Student: The target is a DZANK-type domain-containing protein from Deinococcus: MEHRTEEPVYRTPLRYRLCPKCARAVPISSPEHYCINDGSWLLEACPLCSAPIFSPYACYCASCGEALRAPDRQEDAMNSG

The starting binder is this antibody Fv: VH: QVQLQESGAEVMKPGASVKISCKATGYTITESSMEWMKQRPGGGLEYIGEITPAYDSTYYNEKFKGKATFTADTSSNTAYMQLSSLTSEDSAVYYCARPYDDGFYWGQGTTLTVSS VL: DIELTQSPATLSVTPGDSVSLSCRASQSIWFLLHWYQQKSHEPPRLLIKYYRKLESGIPSRFSGSGSGTDFTLSINSVETEDFGMYFCGQLYNLPLTFGGGTKLEIK

This is the structural model for those sequences.
């Protein structure tokens, strides 16, 4: 019997929804649209450029560099006032 | 293509109950949550809550606990909202909505009129 | 619950005018605010997500700005199709809440 060459199996990268408060992530196929930790709407894509989120650990948009954590502006807790 | 078809307009008397249906086509209702909204004439939207059929779980805005009850029938791909003990304050348009790309697919709305 | 206060309640304008609509939150909601348009007898239509990102298919005359507690929807050179109701909605916490709306009407 002849040896068959199989085509490589390619996987489409998983997309995630990401909580902008606590960074909890779920796959895009999840029925969840809110973070169970804090009730925040989960980001389905970068809030600036709409690029998908391909890592559950993403802190910044891979396409445009926008932070995926609210707030957009960094505030130092030591300097609050 | 995702579409949400709600049941038709209702005219009800105070103290009655009504059940509004939201039939989904273009997706299976276990793939997402289903949100429910209220809008009085000339007013803004109020969020009633949601059902997540895949998890058999619900969330109710505290304002609507005891007023609204969500169910879903996966065999007919239909979500339901029952409103109980109707008063004139329940007269409104009611929407079902499915989250998508940070927005919603909306039903066409169900007008409920509660009058003596 | 987070309150969203919209002002003005009504804007009467002539096509070609530019307008700004205000939405103020009772606490910081970071960037988690959407703007919606609603025509009579229709469900809302998403215009701007995350206070500044124009939704696909929405004309570039619409824009959003602000953050935190104060948000503005701007329409540069209003067209006749733009008349209707405009709402803001917050995504910061459940329950979702919405502003009371601004009616944009022809003068």
């Amino acid at each position: 019997m002849e040896h068959r060459t199989e085509e490589p199996v390619y996987r489409t990268p998983l997309r995630y929804r990401l909580c902008p408060k606590c960074a909890r992530a779920v796959p895009i196929s999840s029925p969840e649209h809110y973070c169970i930790n804090d009730g925040s709407w989960l980001l389905e894509a970068c809030p600036l450029c709409s690029a998908p989120i391909f890592s559950p650990y993403a802190c910044y948009c891979a396409s445009c560099g926008e932070a995926l954590r609210a707030p957009d502006r960094q505030e130092d807790a030591m300097n609050s006032g | 293509q995702v579409q949400l078809q709600e049941s038709g307009a209702e005219v009800m008397k105070p103290g009655a109950s009504v059940k509004i249906s939201c039939k989904a086509t273009g997706y299976t209702i276990t793939e997402s949550s289903m949100e429910w909204m209220k809008q009085r004439p000339g007013g803004g939207l109020e969020y009633i809550g949601e059902i997540t059929p895949a998890y058999d779980s619900t969330y109710y805005n505290e304002k609507f606990k005891g007023k609204a009850t969500f169910t879903a029938d996966t065999s007919s791909n239909t979500a339901y909202m029952q409103l109980s003990s109707l008063t004139s304050e329940d007269s409104a348009v009611y929407y079902c909505a499915r989250p998508y790309d940070d927005g919603f697919y909306w039903g066409q709305g169900t007008t409920l009129t509660v009058s003596s | 619950d987070i309150e969203l206060t919209q002002s003005p309640a009504t804007l009467s304008v002539t096509p070609g005018d530019s307008v700004s609509l205000s939405c103020r939150a009772s606490q910081s909601i970071w960037f988690l605010l959407h703007w919606y348009q609603q025509k009579s007898h229709e469900p809302p239509r998403l215009l701007i997500k995350y206070y500044r990102k124009l939704e696909s298919g929405i004309p570039s005359r619409f824009s959003g700005s602000g953050s935190g507690t104060d948000f503005t929807l701007s329409i540069n050179s209003v067209e006749t199709e733009d008349f209707g109701m405009y709402f803001c909605g917050q995504l910061y916490n459940l329950p979702l809440t919405f502003g009371g709306g601004t009616k944009l009407e022809i003068k």

Tutor: All structures and binding outcomes here are computed predictions rather than measurements.

Student: Numbering sequentially along the heavy chain (HC) and light chain (LC), does HC E35T in the first trial favour binding or disfavour it?

Tutor: Neither, the prediction suggests. HC E35, in CDR-H1, only grazes target Y34, and the shorter, uncharged threonine does the same. The parent sequence, meaning the best design so far, is unchanged.

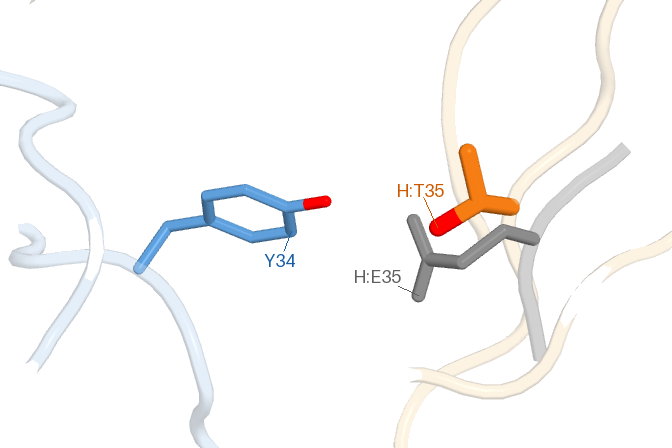
HC E35T beside target Y34, with the old side chain gray, the new one orange and target residues blue. Throughout, dashed lines are the polar contacts of just the one model drawn; the description keeps to bonds found in a majority of the models.

Student: Would HC S33D strengthen the binder's grip?

Tutor: No, predicted binding stays roughly where it was. Aspartate retains the serine's backbone hydrogen bond with target P31 and adds a bond to the backbone of target H33, while HC E35 settles against target Y34. These extra contacts bring no clear benefit, and serine stays.

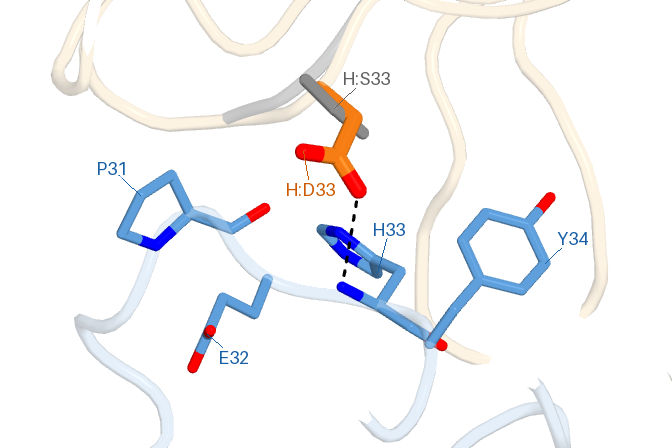
HC S33D with target P31, E32, H33 and Y34.

Student: Following LC N93M, how does the binder compare with the parent sequence?

Tutor: It is predicted to bind comparably, so the substitution is set aside. The CDR-L3 asparagine hydrogen-bonds to target K21, whereas methionine merely brushes target K21, G39 and S40. LC Y92 also loses its bond to that lysine, and LC W30 trades it for target L68 and R69. The contacts around target K21 seem negotiable.

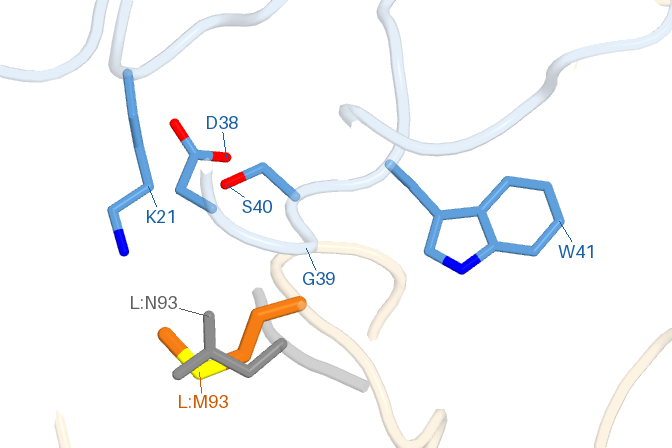
LC N93M with target K21 and D38 through W41.

Student: Does HC E35Q + LC Y92R help binding or hinder it?

Tutor: It hinders predicted binding and is dropped. The glutamine makes only glancing contact with the target. LC Y92 rests against target K21 and bonds to it through the backbone; arginine instead bonds backbone to backbone with target S40 and puts a positive charge near the lysine. The HC S33 bond to target P31 also goes. Repulsion is a plausible cause, but neither substitution is tested alone.

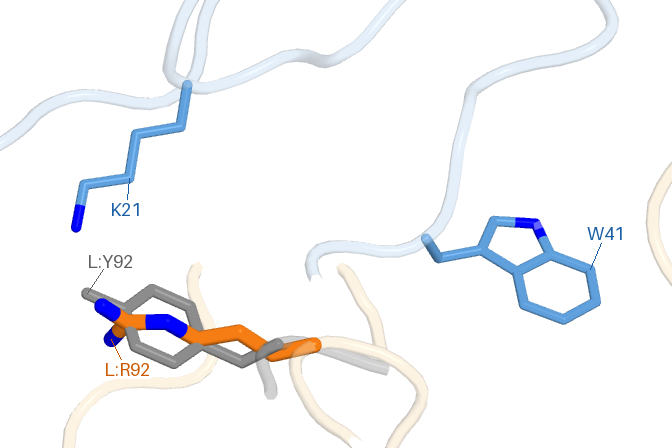
LC Y92R with target K21 and W41.

Student: Would LC W30V tighten the hold on the target?

Tutor: No, the modelled hold is much the same. The CDR-L1 tryptophan lies against target K21 and A70. Valine keeps only the alanine contact, and the LC Y92 backbone bond moves from target K21 to S40. The large ring appears dispensable, though the parent sequence retains it.

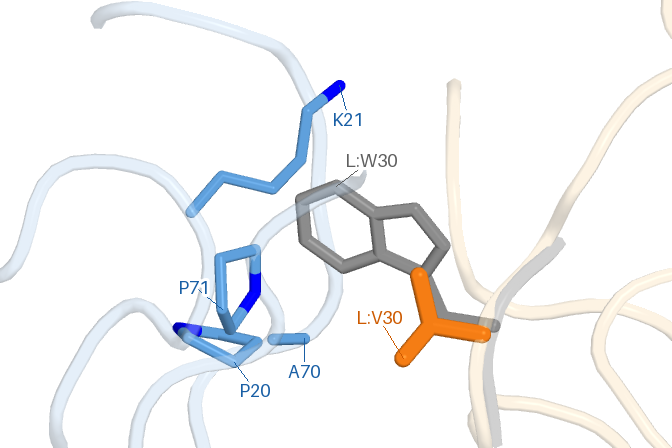
LC W30V with target P20, K21, A70 and P71.

Student: How does the binder fare with LC L94R?

Tutor: It is predicted to bind better, and this becomes the parent sequence. Like leucine, arginine sits against target Y34 and shares a backbone hydrogen bond with target G39; its long aliphatic stem can supply similar packing. What changes is HC E35, which now hydrogen-bonds to target Y34 and presses against it. Arginine may help position that glutamate, an indirect effect across the two chains.

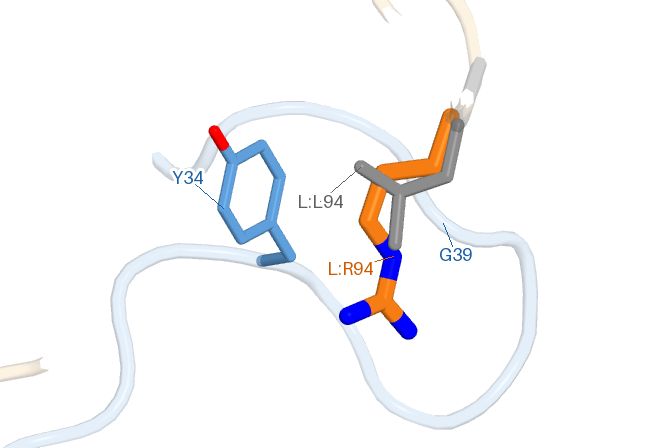
LC L94R with target Y34 and G39.

Student: Is HC P99T + LC F31Y favourable or unfavourable?

Tutor: Unfavourable in the prediction, so neither is kept. In CDR-H3, threonine still meets target H33 and W41 as proline does, but HC S32 and S33 lose their hydrogen bonds to target H33 and P31, respectively. LC F31 covers target P20, L43 and P47; tyrosine keeps only P47 of these and hydrogen-bonds to target E66. Either the altered loop or the lost nonpolar contact could be responsible.

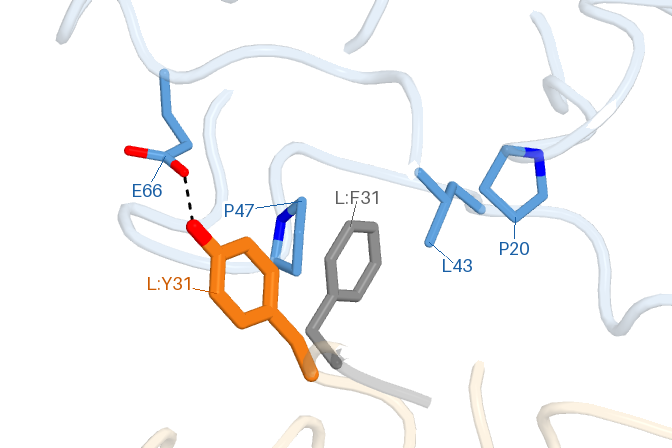
LC F31Y with target P20, L43, P47 and E66.

Student: Would HC Y55K give a firmer grip?

Tutor: No, computed binding is about level, and tyrosine stays. Both side chains lie along target P31 and E32 from CDR-H2. Lysine forms no salt bridge with the glutamate, so it seems simply to replace one packing surface with another.

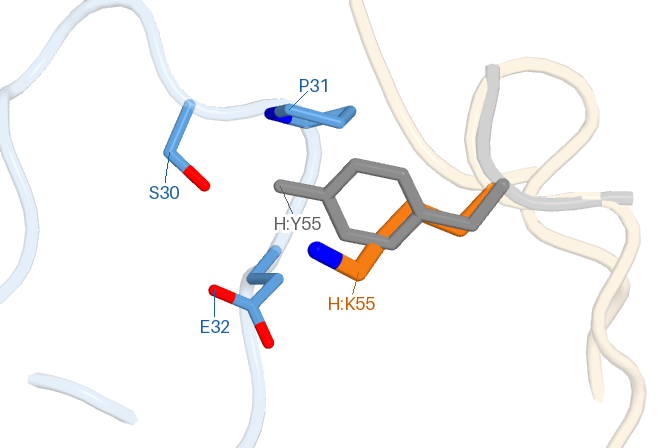
HC Y55K with target S30, P31 and E32.

Student: With LC L32I, how does binding compare?

Tutor: It is predicted to be worse, so leucine stays. Leucine nestles against target P20, while isoleucine loses that contact and only skims target L43 and P47. Although new contacts form elsewhere, HC E35 lets go of target Y34 and LC F31 of target L43. Isoleucine branches closer to the backbone, which suggests that shape matters here as well as hydrophobicity.

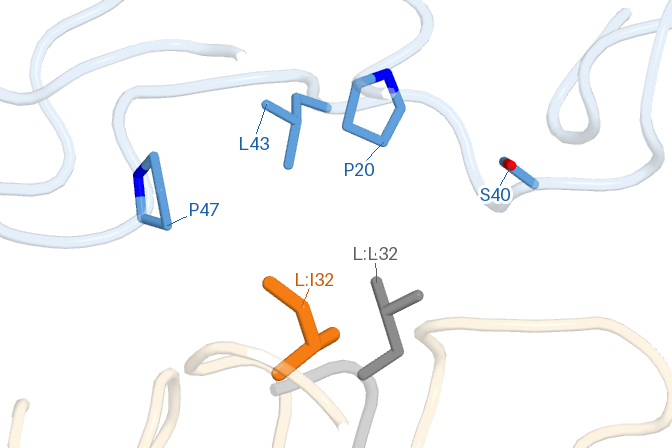
LC L32I with target P20, S40, L43 and P47.

Student: Does LC N93G work for binding or against it?

Tutor: Neither, judging by the prediction, and it is not carried forward. Glycine gives up the hydrogen bond to target K21 and makes only faint contact nearby. As with methionine, that bond appears to be worth little.

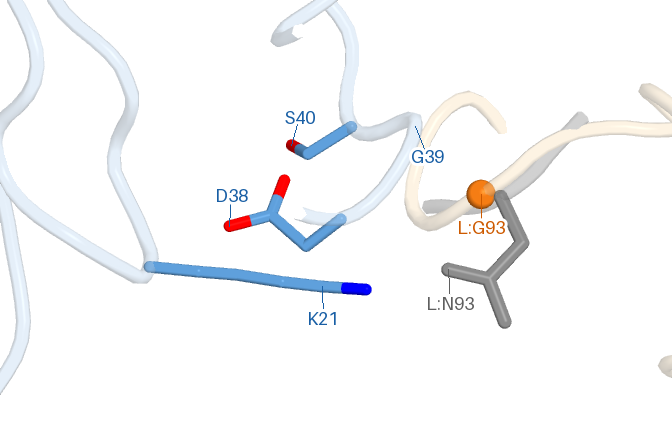
LC N93G with target K21, D38, G39 and S40.

Student: Would LC L91K strengthen binding?

Tutor: No, it weakens the predicted grip and is discarded. This CDR-L3 leucine both leans on target W41 and shares a backbone hydrogen bond with it. Lysine keeps the packing but loses the bond, and the contacts of HC E35 with target Y34 and LC F31 with target L43 disappear. A charged, flexible side chain may seat the loop less well against the tryptophan.

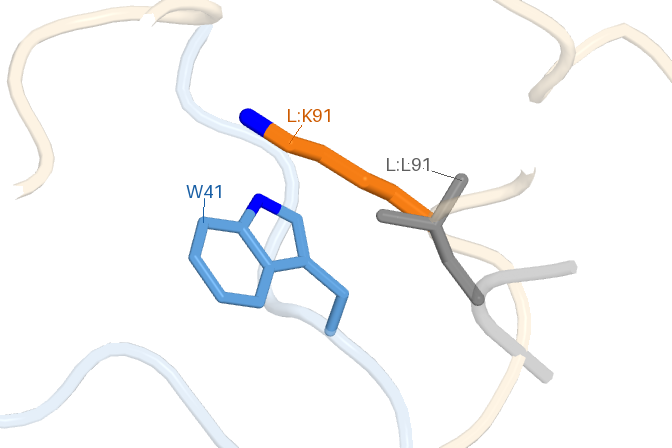
LC L91K with target W41.

Student: Following LC L32V, where does the binder stand against the parent sequence?

Tutor: Predicted binding is worse, and leucine stays again. Valine loses target P20 and finds no lasting contact in its place. HC E35 and LC F31 suffer the same losses as with isoleucine. Both replacements branch at the beta carbon, supporting the inference that leucine's shape is what reaches the proline.

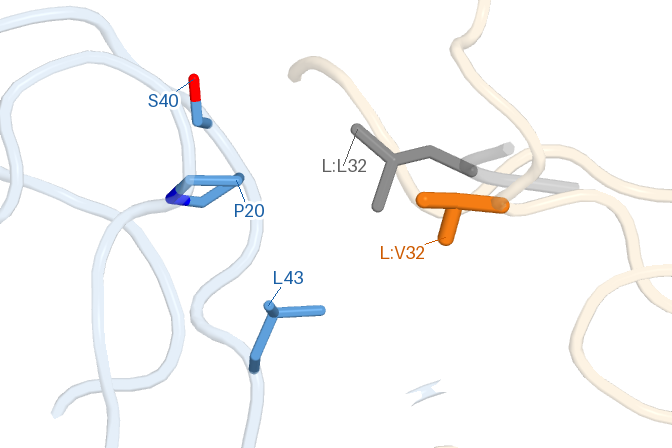
LC L32V with target P20, S40 and L43.

Student: Does HC D102F + LC R52I favour binding or disfavour it?

Tutor: The model disfavours it, so the pair is dropped. HC D102 hydrogen-bonds to target W41 and the backbone of target E44, whereas phenylalanine only packs against the tryptophan. In CDR-L2, LC R52 contacts target L48 and forms a salt bridge with target E66; isoleucine does neither. HC E35 again loses target Y34. Nonpolar groups probably cannot replace these polar partnerships, though the blame cannot be divided between the substitutions.

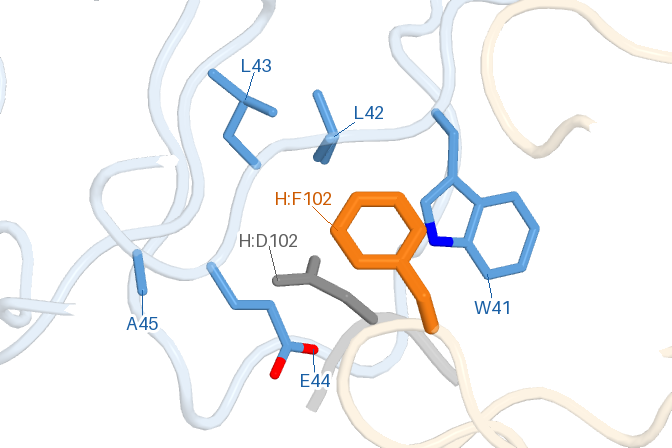
HC D102F with target W41 through A45.

Student: Would HC P99T alone improve the grip?

Tutor: No, the predicted grip weakens, and proline stays. Threonine still touches target H33 and W41, but the HC S32 and S33 hydrogen bonds vanish again. Proline's rigid ring may hold CDR-H3 in a shape that supports neighbouring CDR-H1. This substitution could account for the earlier paired result, leaving the effect of LC F31Y unresolved.

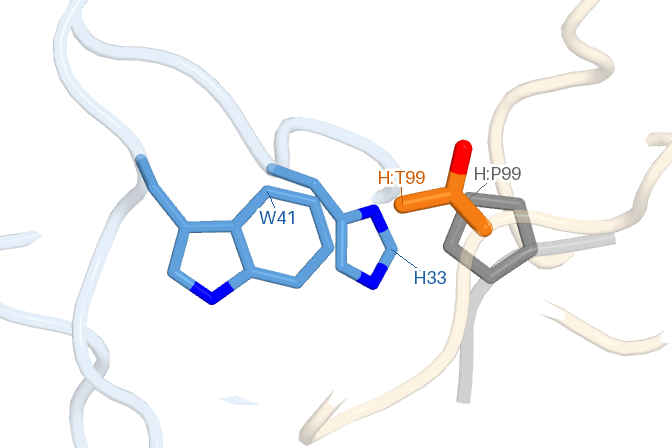
HC P99T with target H33 and W41.

Student: How does HC S32D compare with the parent sequence?

Tutor: It binds better in the prediction and joins LC L94R in the parent sequence. Serine hydrogen-bonds to target H33; aspartate keeps that bond and also packs against the histidine. A carboxylate is a good partner for an imidazole ring, which may explain the gain. HC S33 and A54 both lose contact with target P31, so losing the HC S33 bond need not be costly in itself.

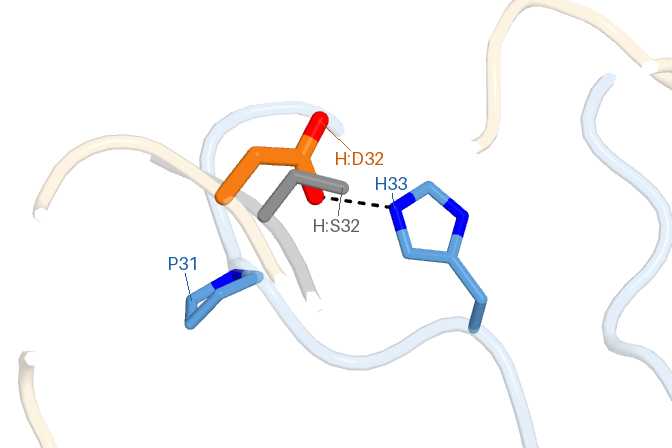
HC S32D with target P31 and H33.

Student: Does HC Y100R help or hurt?

Tutor: Neither, as modelled, so tyrosine remains. It has no persistent target contact, and arginine brings a like charge near target R17. HC P99 gains a backbone bond to target H33 and LC Y50 reaches target W41, but HC D102 approaches the similarly charged target E44. The gains and repulsions may cancel.

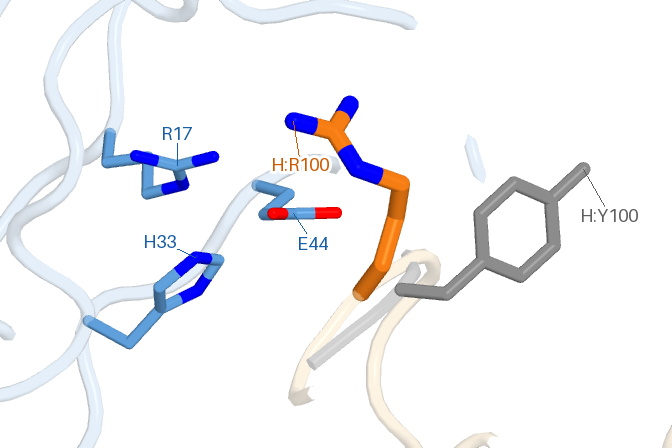
HC Y100R with target R17, H33 and E44.

Student: Would HC T52I + LC N93S strengthen the hold?

Tutor: Yes, predicted binding strengthens, and both enter the parent sequence. At HC position 52 in CDR-H2, isoleucine rests on target P31 as threonine does, but offers the proline ring a more hydrophobic surface. The serine gives up asparagine's bond to target K21 and only brushes the area. Other substitutions at LC N93 are neutral, which makes isoleucine a tempting explanation, but no trial separates the two.

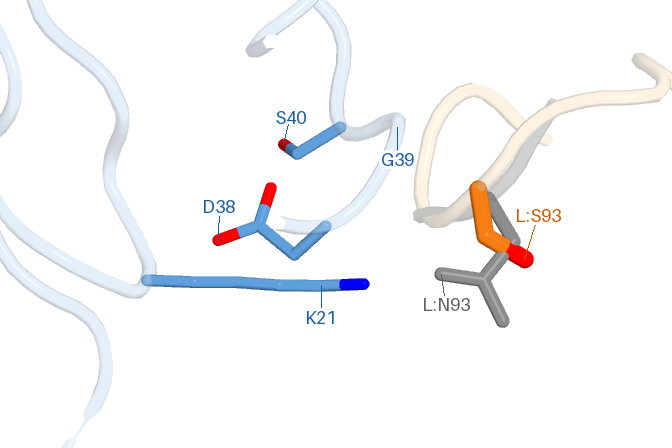
LC N93S with target K21, D38, G39 and S40.

Student: Following HC Y100R on this parent sequence, how does binding compare?

Tutor: It is again predicted to be comparable, and is not adopted. Arginine replaces a tyrosine with no stable contact and once more lies near target R17. HC D101 gains a backbone bond to target E44 and LC Y50 contacts target W41, without a clear net benefit.

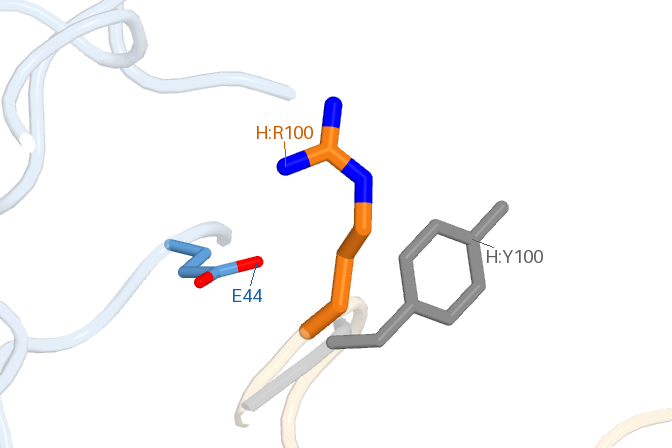
HC Y100R with target E44.

Student: Which design is best overall?

Tutor: The one carrying HC S32D + HC T52I + LC N93S + LC L94R. It has a confidently modelled interface and is predicted to bind far better than the starting design: VH: QVQLQESGAEVMKPGASVKISCKATGYTITEDSMEWMKQRPGGGLEYIGEIIPAYDSTYYNEKFKGKATFTADTSSNTAYMQLSSLTSEDSAVYYCARPYDDGFYWGQGTTLTVSS VL: DIELTQSPATLSVTPGDSVSLSCRASQSIWFLLHWYQQKSHEPPRLLIKYYRKLESGIPSRFSGSGSGTDFTLSINSVETEDFGMYFCGQLYSRPLTFGGGTKLEIK

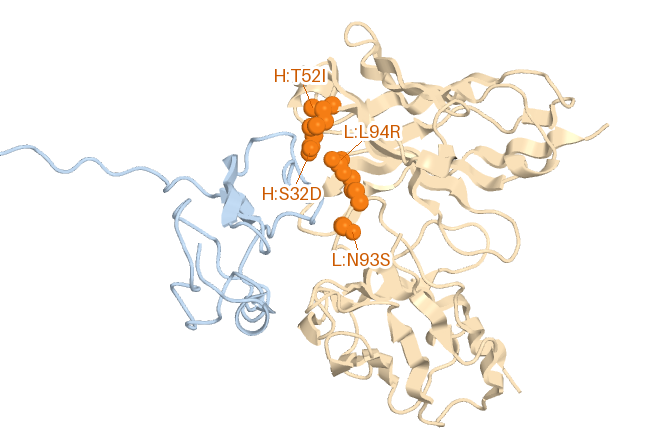
The final complex, with the target pale blue, the binder pale orange and side chains that differ from the start as orange spheres.

Student: What does this target want from a binder?

Tutor: The predictions favour a close fit around the target's loop residues H33, Y34 and W41. Target H33 suits aspartate at HC 32, with proline at HC 99. Target Y34 suits arginine at LC 94, accompanied by a hydrogen bond from HC E35. Target W41 is held by leucine at LC 91, along with HC P99, HC F104 and a hydrogen bond from HC D102.

Around these, the favoured design has nonpolar side chains on nonpolar surfaces: LC L32 on target P20, LC F31 and Y50 on target L43 and P47, and HC I52 on target P31. It also keeps the salt bridge from LC R52 to target E66. LC 30, LC 93, HC 33, HC 55 and HC 100 tolerate the substitutions tried.

The predictions argue against beta-branched residues at LC 32, lysine at LC 91 and threonine at HC 99. Less certainly, since the evidence comes from paired substitutions, they discourage a positive charge at LC 92 beside target K21 and nonpolar replacements for HC D102 and LC R52.